# Nanobody contacts on the plasmid replication protein RepB

This site on RepB, a plasmid replication protein from Pseudomonas, posed a mixed chemical problem. A partly apolar helix led into a loop with an exposed glycine, next to a cluster of carboxylates and a lysine. A binder had to cover the apolar surface while compensating the charged groups for any water it displaced.

RepB sequence (possibly a single domain): MAVDLSAMRQLFQEGELKSAMVVPVPMQLNAWELIAVCKDGSKEHMTIARSDRRKVYKSLKSVHADAARVGFTQVVIQVEALQVA

Starting nanobody, 124 residues: QVQLVESGGGLVQAGGSLRLSCAASGFDFSRYAMAWFRRAPGKEREFVAAIYSVSGRTYYTDSVKGRFTISRDHAKNTVSLQMNSLRPEDTAVYYCARKRGGSTGFTVEDFDYWGQGTRVTVSA

Co-folded model of the target and the binder:
Amino acid sequence: MAVDLSAMRQLFQEGELKSAMVVPVPMQLNAWELIAVCKDGSKEHMTIARSDRRKVYKSLKSVHADAARVGFTQVVIQVEALQVA
Amino acid sequence: QVQLVESGGGLVQAGGSLRLSCAASGFDFSRYAMAWFRRAPGKEREFVAAIYSVSGRTYYTDSVKGRFTISRDHAKNTVSLQMNSLRPEDTAVYYCARKRGGSTGFTVEDFDYWGQGTRVTVSA
């Protein structure tokens, strides 16, 4: 499910999200995305408001601000994108 | 003013079915994940099933997967548990519970309001 800030806040408030990751956009410097990990292991990408378009952050400050608005007190910053075998 | 009222318990033979219902009032039902727990005689309450509001995702303890189905009705502010293929070990008092905002687990401490329970007895 693609979720904007409002929906991600409610998922957090319900306790469905167990963690958050900040991942780099492949092949782009200074570009990150915010991913929430649900209890069942599924992932929810932060989107632009009322859209399915993934939100791309141009600074760690901005992604940190949105993670805090969701309610996260910690996020994991991944240096490289995950590789799927 | 938060109230959770369970119904639908009773005596049933092994292999049978029951549907439990929980009427919720006194809070914004659409804002909360809901769950069923059960307590067998001489045991602690154990998690049975949960359902989230926004995502609609469901979670089950392993012993009931494939036999029990949790559902919710936002128009009626109810959460239900359809229990099929019942076994004597399913005998317990079943409780409806509201998940504490911000909690992530399915332990008793992750829930802040509880119904009084409905008794389910499964005879051999």

Numbering is sequential along each chain and follows no antibody scheme. All structures were modelled, and every effect on binding was judged from the computed interface, with nothing measured.

At the start, the nanobody's CDR2 reached from RepB's helix, at Gln10 and Leu11, across Gly15 to the acidic cluster of Glu16, Asp40 and Glu44. CDR1 met the same helix, while CDR3 lay against RepB's Gln13, Gly15 and Lys39. A script chose the swaps, and each mutant was made from and compared with the incumbent, the best design up to that point.

## The surface around RepB's Gly15 and Lys39

The T104G/F106E mutant was a poorer predicted binder than the starting design. The nanobody's Thr104 had rested on RepB's Gly15 and made a backbone hydrogen bond to Lys39, a residue that the nanobody's Phe106 also leaned against. The mutant could not be placed reliably, so nothing showed that the new glutamate paired with that lysine. Lost packing was a plausible cause, though the two swaps were not separated.

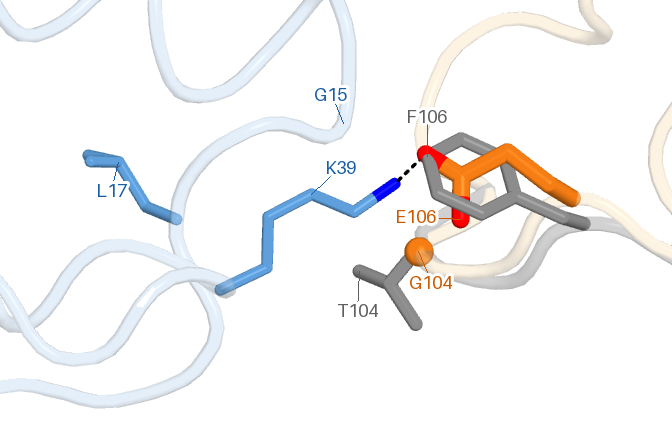
T104G/F106E near RepB's Gly15, Leu17 and Lys39, with old side chains in gray, new ones in orange and target residues in blue. The close-ups each come from a single predicted structure, whose polar contacts are dashed; the text goes by what most predictions agree on, which may be fewer bonds.

Y52G, also made from the starting design, greatly reduced predicted binding. The nanobody's Tyr52 had lain across RepB's Glu14, Gly15 and Glu16, and without it no trustworthy complex emerged. A target glycine leaves backbone exposed for a flat ring to cover, so removing the ring probably left a gap in the middle of the interface.

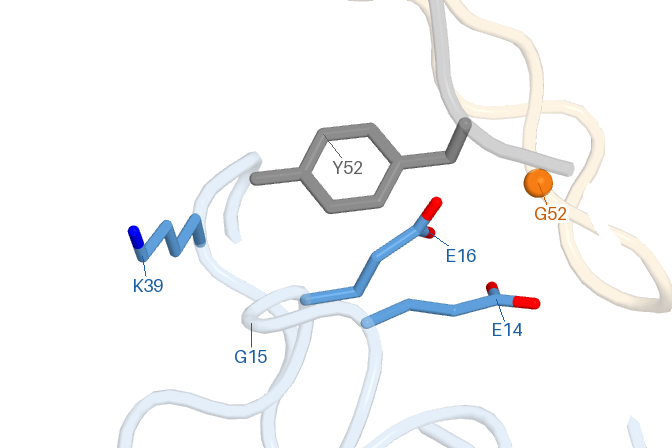
Y52G beside RepB's Glu14, Gly15, Glu16 and Lys39.

Y52F/S103V scored above the starting design and became the incumbent. Phe52 covered the same stretch of RepB as the tyrosine had, suggesting that the hydroxyl was dispensable. Val103, like the serine before it, only grazed RepB's Glu14 and Gly15, while the nanobody's Arg57 gained packing against the target's Glu16. The improvement could not be assigned to either swap alone.

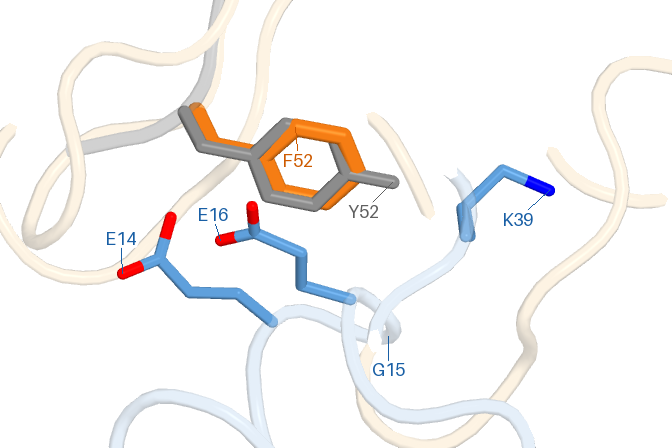
Y52F with RepB's Glu14, Gly15, Glu16 and Lys39.

With S53Y/K99Y, predicted affinity decreased sharply, and the incumbent stayed. The nanobody's Ser53 had made a backbone hydrogen bond to RepB's Glu14, and its Lys99 had been in marginal contact with the target's Glu14 and Gly15. No dependable arrangement was found for the mutant. Either bulky ring might have crowded the binding loops.

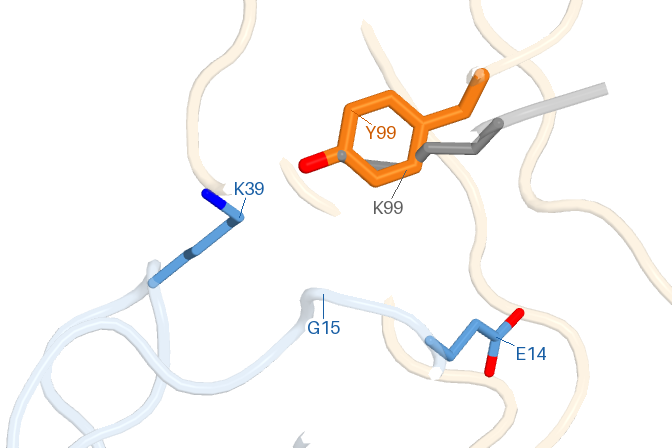
K99Y near RepB's Glu14, Gly15 and Lys39.

Y59P/G101P scored far below the incumbent. The nanobody's Tyr59 had lain against RepB's Lys39 and Asp40, while its Gly101 had just reached the target's Gln13. The mutant's position on RepB was uncertain. Proline restricts the backbone and lacks an amide hydrogen, so distortion at either site may have added to the loss of the tyrosine ring.

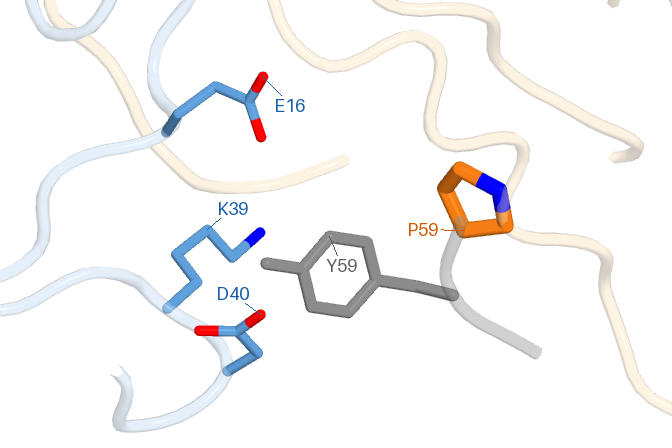
Y59P beside RepB's Glu16, Lys39 and Asp40.

The single swap K99L gave a much poorer predicted binder and was not kept. Lys99 had only brushed RepB's Glu14 and Gly15, yet the leucine mutant had no reliable binding mode. Such light contact did not explain so large a loss. The lysine may have supported the shape of CDR3 or supplied useful positive charge near an acidic surface, and either role would also fit the earlier mutant carrying K99Y.

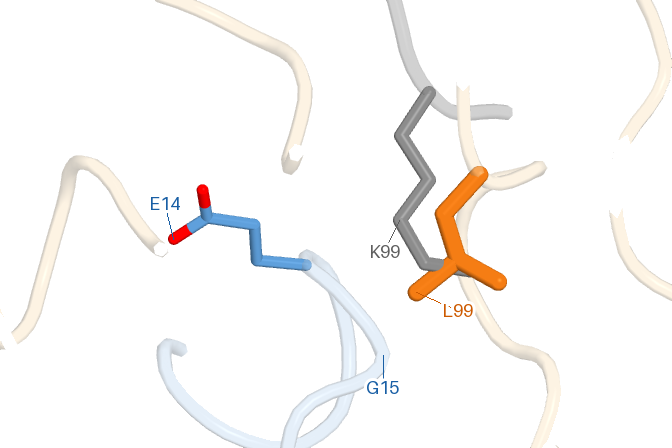
K99L with RepB's Glu14 and Gly15.

Predicted binding was reduced by T104H, so threonine remained. His104 kept the backbone hydrogen bond to RepB's Lys39 but lost the threonine's packing against the target's Gly15. A compact, branched side chain may have suited this part of CDR3 better than either histidine or the glycine tried earlier.

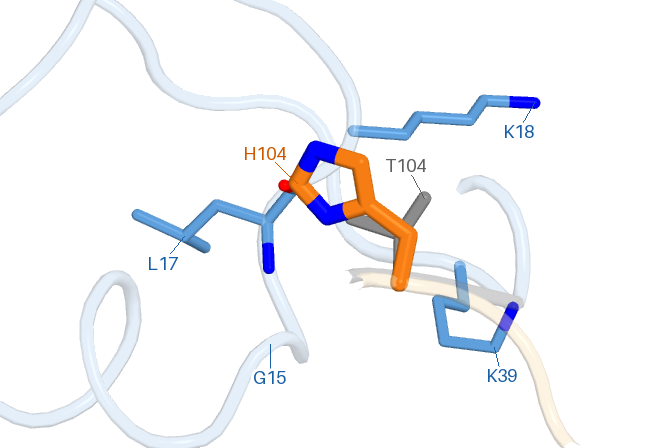
T104H among RepB's Gly15, Leu17, Lys18 and Lys39.

## The acidic cluster and its neighbours

R57S lowered predicted affinity by a wide margin. The nanobody's Arg57 had formed salt bridges with RepB's Glu16, Asp40 and Glu44 and a hydrogen bond to its Ser42. Ser57 managed only a hydrogen bond to Glu16, and the nanobody's Tyr59 also lost its packing against Asp40. Arginine's long reach and broad, charged tip let it engage several carboxylates at once, which a short, neutral serine could not do.

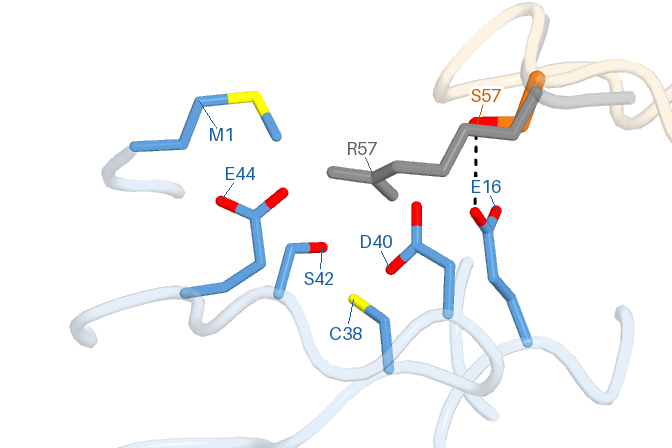
R57S facing RepB's Glu16, Cys38, Asp40, Ser42 and Glu44.

S55Y left predicted binding essentially unchanged, and the incumbent kept its serine. Ser55 had hydrogen-bonded to RepB's Glu16, whereas Tyr55 lay against the target's Met1, Leu11 and Glu44 and hydrogen-bonded to Glu44. The nanobody's Val54 and Arg57 gained packing with RepB's Glu14 and Asp40, respectively. However, Arg57 lost its salt bridge to Glu44, and the nanobody's Tyr59 no longer rested against Asp40. The gains and losses apparently cancelled.

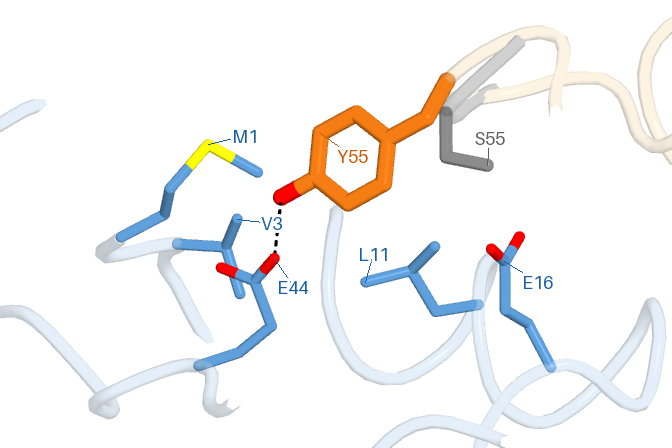
S55Y with RepB's Met1, Val3, Leu11, Glu16 and Glu44.

The F52S/S55R mutant was a far poorer predicted binder. It gave up the ring over RepB's Glu14, Gly15 and Glu16 along with the serine bonded to Glu16, and its own contacts could not be established. Extra positive charge near the acidic cluster did not rescue it. The result resembled Y52G and pointed to the missing ring, although Arg55 may have contributed.

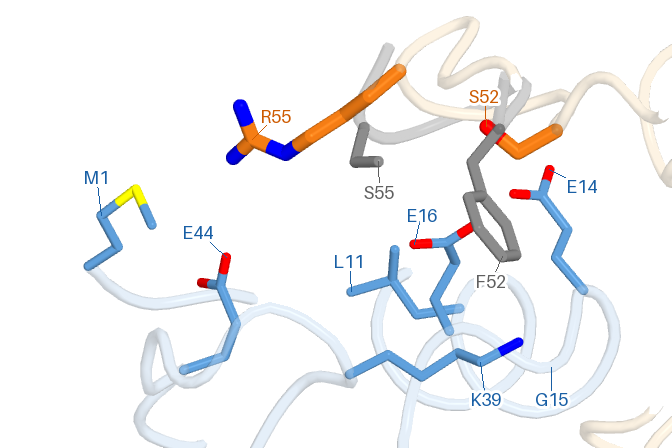
F52S/S55R near RepB's Leu11, Glu14, Gly15, Glu16 and Glu44.

R57T scored far below the incumbent, which retained Arg57. The swap removed the side chain that had bridged RepB's Glu16, Asp40 and Glu44, and no convincing complex was predicted. Threonine, like serine, was presumably too short and lacked the charge to serve this cluster.

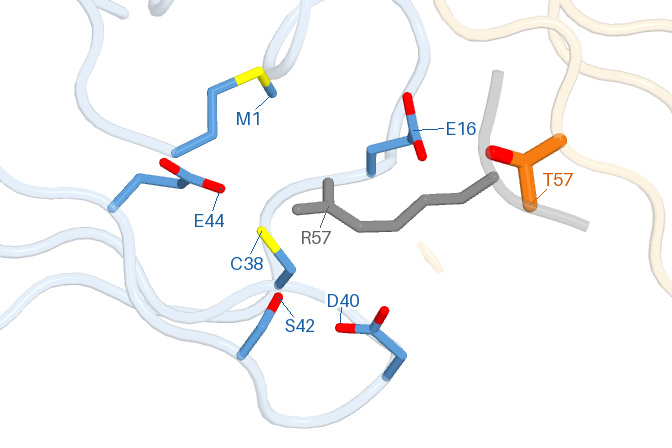
R57T opposite RepB's Glu16, Asp40, Ser42 and Glu44.

Predicted affinity decreased steeply with F52I/G105L. The nanobody's Phe52 had covered RepB's Glu14 to Glu16, and its Gly105 had been at the edge of contact with the target's Lys39. The mutant's placement was unresolved. Isoleucine is hydrophobic but has no flat face, so the result fitted a preference for a ring at position 52, but a leucine in place of glycine could also have disturbed CDR3.

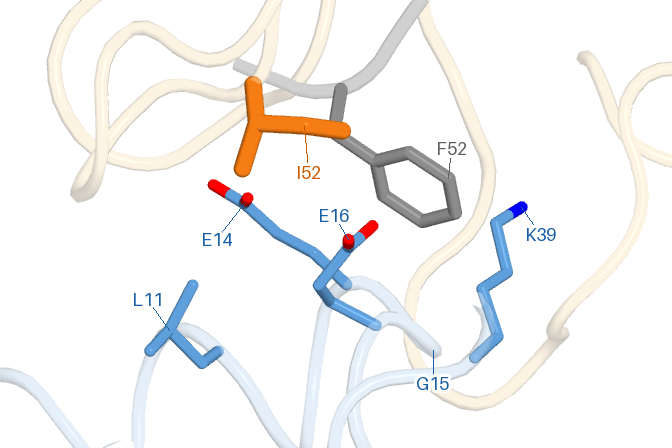
F52I beside RepB's Leu11, Glu14, Gly15, Glu16 and Lys39.

Y59E/T104H strongly reduced predicted binding. Tyr59 had contacted RepB's Lys39 and Asp40, and Thr104 its Gly15 and Lys39, but the new residues could not be located with confidence. Because T104H alone had cost less, Y59E probably added to the damage. It removed a ring and may have brought a negative charge close to the target's Asp40.

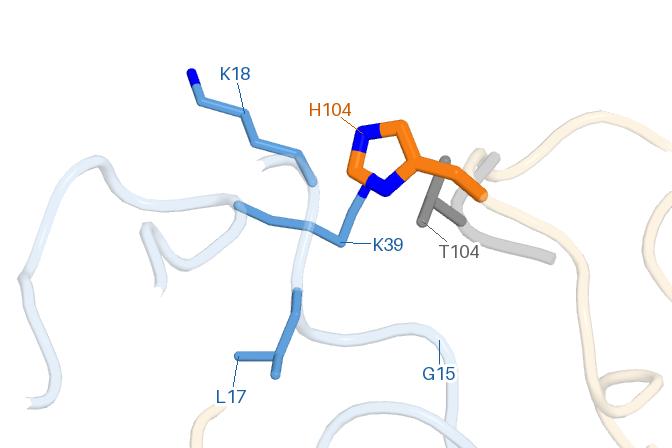
T104H, with the mutant laid onto the earlier design's pose, near RepB's Gly15, Leu17, Lys18 and Lys39.

V103N/F106Y was a poorer predicted binder, leaving Y52F/S103V as the incumbent. Asn103 skimmed RepB's Glu14 and Gly15 as the valine had, and Tyr106 preserved the phenylalanine's packing against the target's Lys39. The nanobody's Tyr59 even gained a hydrogen bond to RepB's Glu16. Both swaps added polarity, but the contacts did not account for the decline.

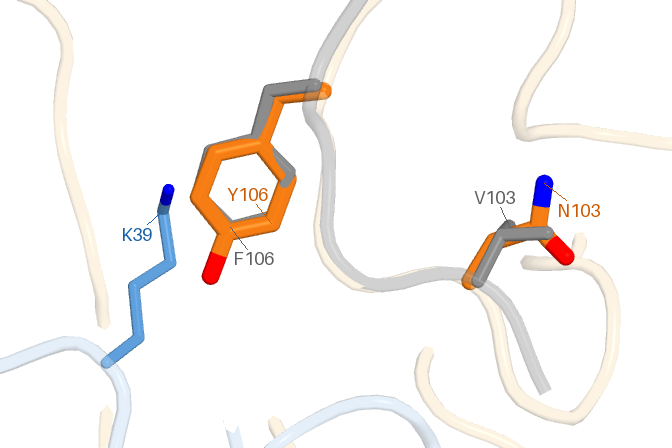
V103N/F106Y with RepB's Lys39.

## The helix from RepB's Ala7 to Glu14

V54F improved predicted binding and was carried forward. The nanobody's Val54 had sat against RepB's Gln10 and Leu11 with a backbone hydrogen bond to Glu14. Phe54 retained these contacts and extended to the target's Ala7, a helical turn away. The larger side chain probably helped by covering more of the helix's apolar face.

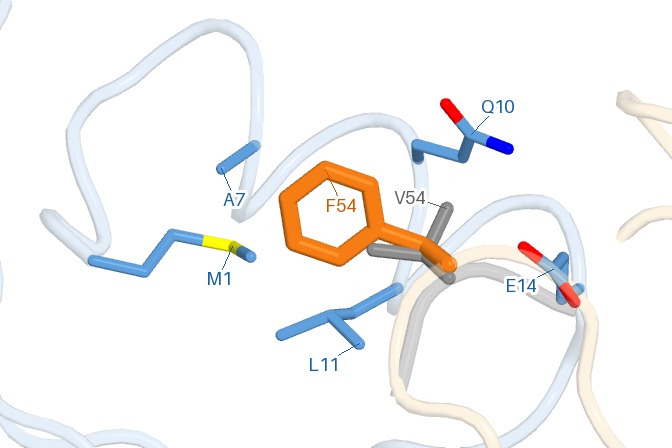
V54F beside RepB's Met1, Ala7, Gln10, Leu11 and Glu14.

F54L/V103S scored above that new incumbent and replaced it. Leu54 kept the phenylalanine's contacts and added RepB's Met1, while position 103, serine once more, stayed on the fringe of the target's Glu14 and Gly15. Elsewhere in the nanobody, Arg57 gained packing with RepB's Cys38, and Thr104 lost its packing with Gly15. Leucine may have fitted the apolar patch more closely, but its effect was not isolated from that of V103S.

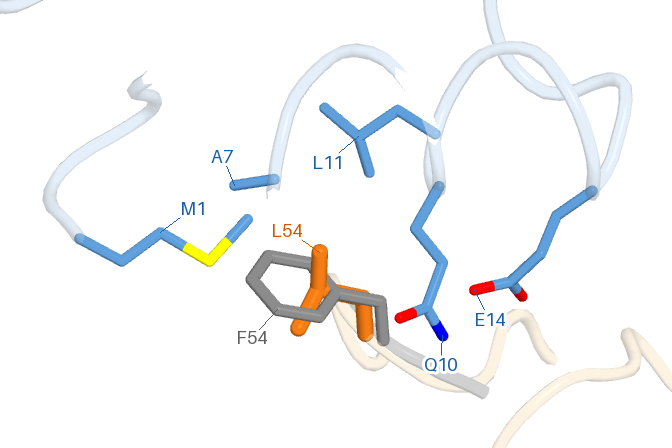
F54L with RepB's Met1, Ala7, Gln10, Leu11 and Glu14.

With S30F/S53D, predicted affinity decreased, and neither swap was kept. The backbone hydrogen bonds from position 30 to RepB's Gln10 and from position 53 to its Glu14 both survived, but Asp53 put a larger, negatively charged side chain near that glutamate. The nanobody's Arg31 lost its hydrogen bond and packing with Gln10, although its Thr104 settled back against the target's Gly15. Crowding or repulsion at position 53, or a disturbed CDR1, could have been responsible.

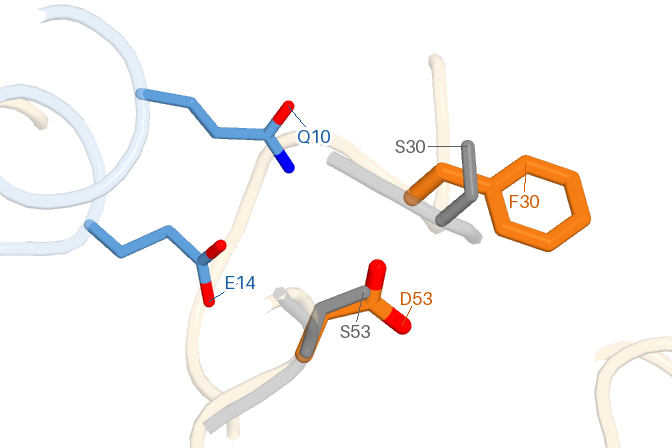
S30F/S53D near RepB's Gln10 and Glu14.

S53K produced a much poorer predicted binder than the incumbent. Lys53 retained the backbone hydrogen bond to RepB's Glu14 and gained no salt bridge, so the contacts offered no clear explanation. Tyrosine, aspartate and lysine at this position had all appeared in poorer mutants, though only lysine was tested alone. That pattern suggested that serine's small size mattered more than charge.

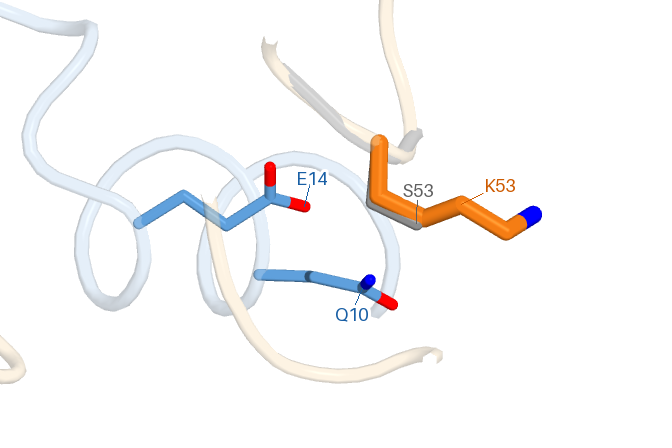
S53K beside RepB's Gln10 and Glu14.

## The interface as a whole

The best design overall was the incumbent produced by F54L/V103S. Because position 103 had returned to serine, it differed from the start only by Y52F/V54L. It was a far better predicted binder than the starting nanobody, and its interface was modelled with confidence.

Final nanobody: QVQLVESGGGLVQAGGSLRLSCAASGFDFSRYAMAWFRRAPGKEREFVAAIFSLSGRTYYTDSVKGRFTISRDHAKNTVSLQMNSLRPEDTAVYYCARKRGGSTGFTVEDFDYWGQGTRVTVSA

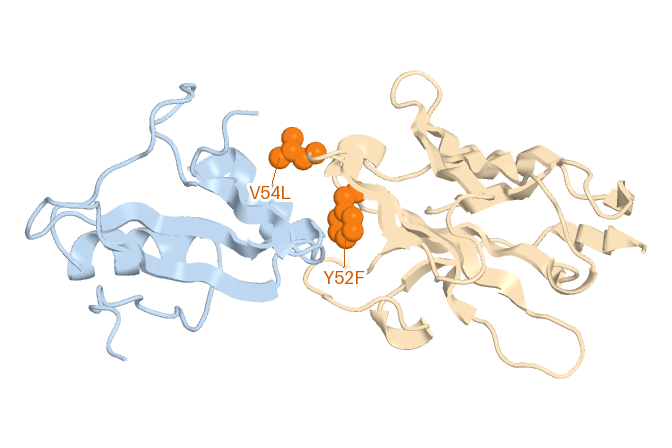
The final complex, with RepB in pale blue, the nanobody in pale orange and the side chains changed by Y52F/V54L as orange spheres.

The predictions favored an interface carried mainly by CDR2. They called for an aromatic ring at position 52 over RepB's Glu14 to Glu16, and a hydrophobic side chain larger than valine at position 54 against the target's Ala7, Gln10 and Leu11. Phenylalanine and leucine filled these roles in the best design. They also favored arginine at position 57, reaching RepB's Glu16, Asp40 and Glu44, and a small serine at position 53. Position 55 accepted either serine or tyrosine.

Around that core, the predictions favored keeping the nanobody's Lys99 and Thr104. Its Tyr59 and Phe106, both against RepB's Lys39, also appeared worth keeping, though that evidence came only from paired swaps. Backbone hydrogen bonds from the nanobody's Ser30 and Gly102 to the target's Gln10 and Gln13 were present in both the starting and final designs.

The changes to avoid, on these predictions, were removing the ring at position 52, putting a short, neutral residue at 57, enlarging Ser53 and replacing Lys99 with a hydrophobic residue. The paired prolines at 59 and 101 were also disfavored. No mutant that introduced a charged side chain improved predicted binding, even with an opposite charge nearby on RepB. The site favored fuller coverage of its apolar helix face, with the existing arginine salt bridges left intact.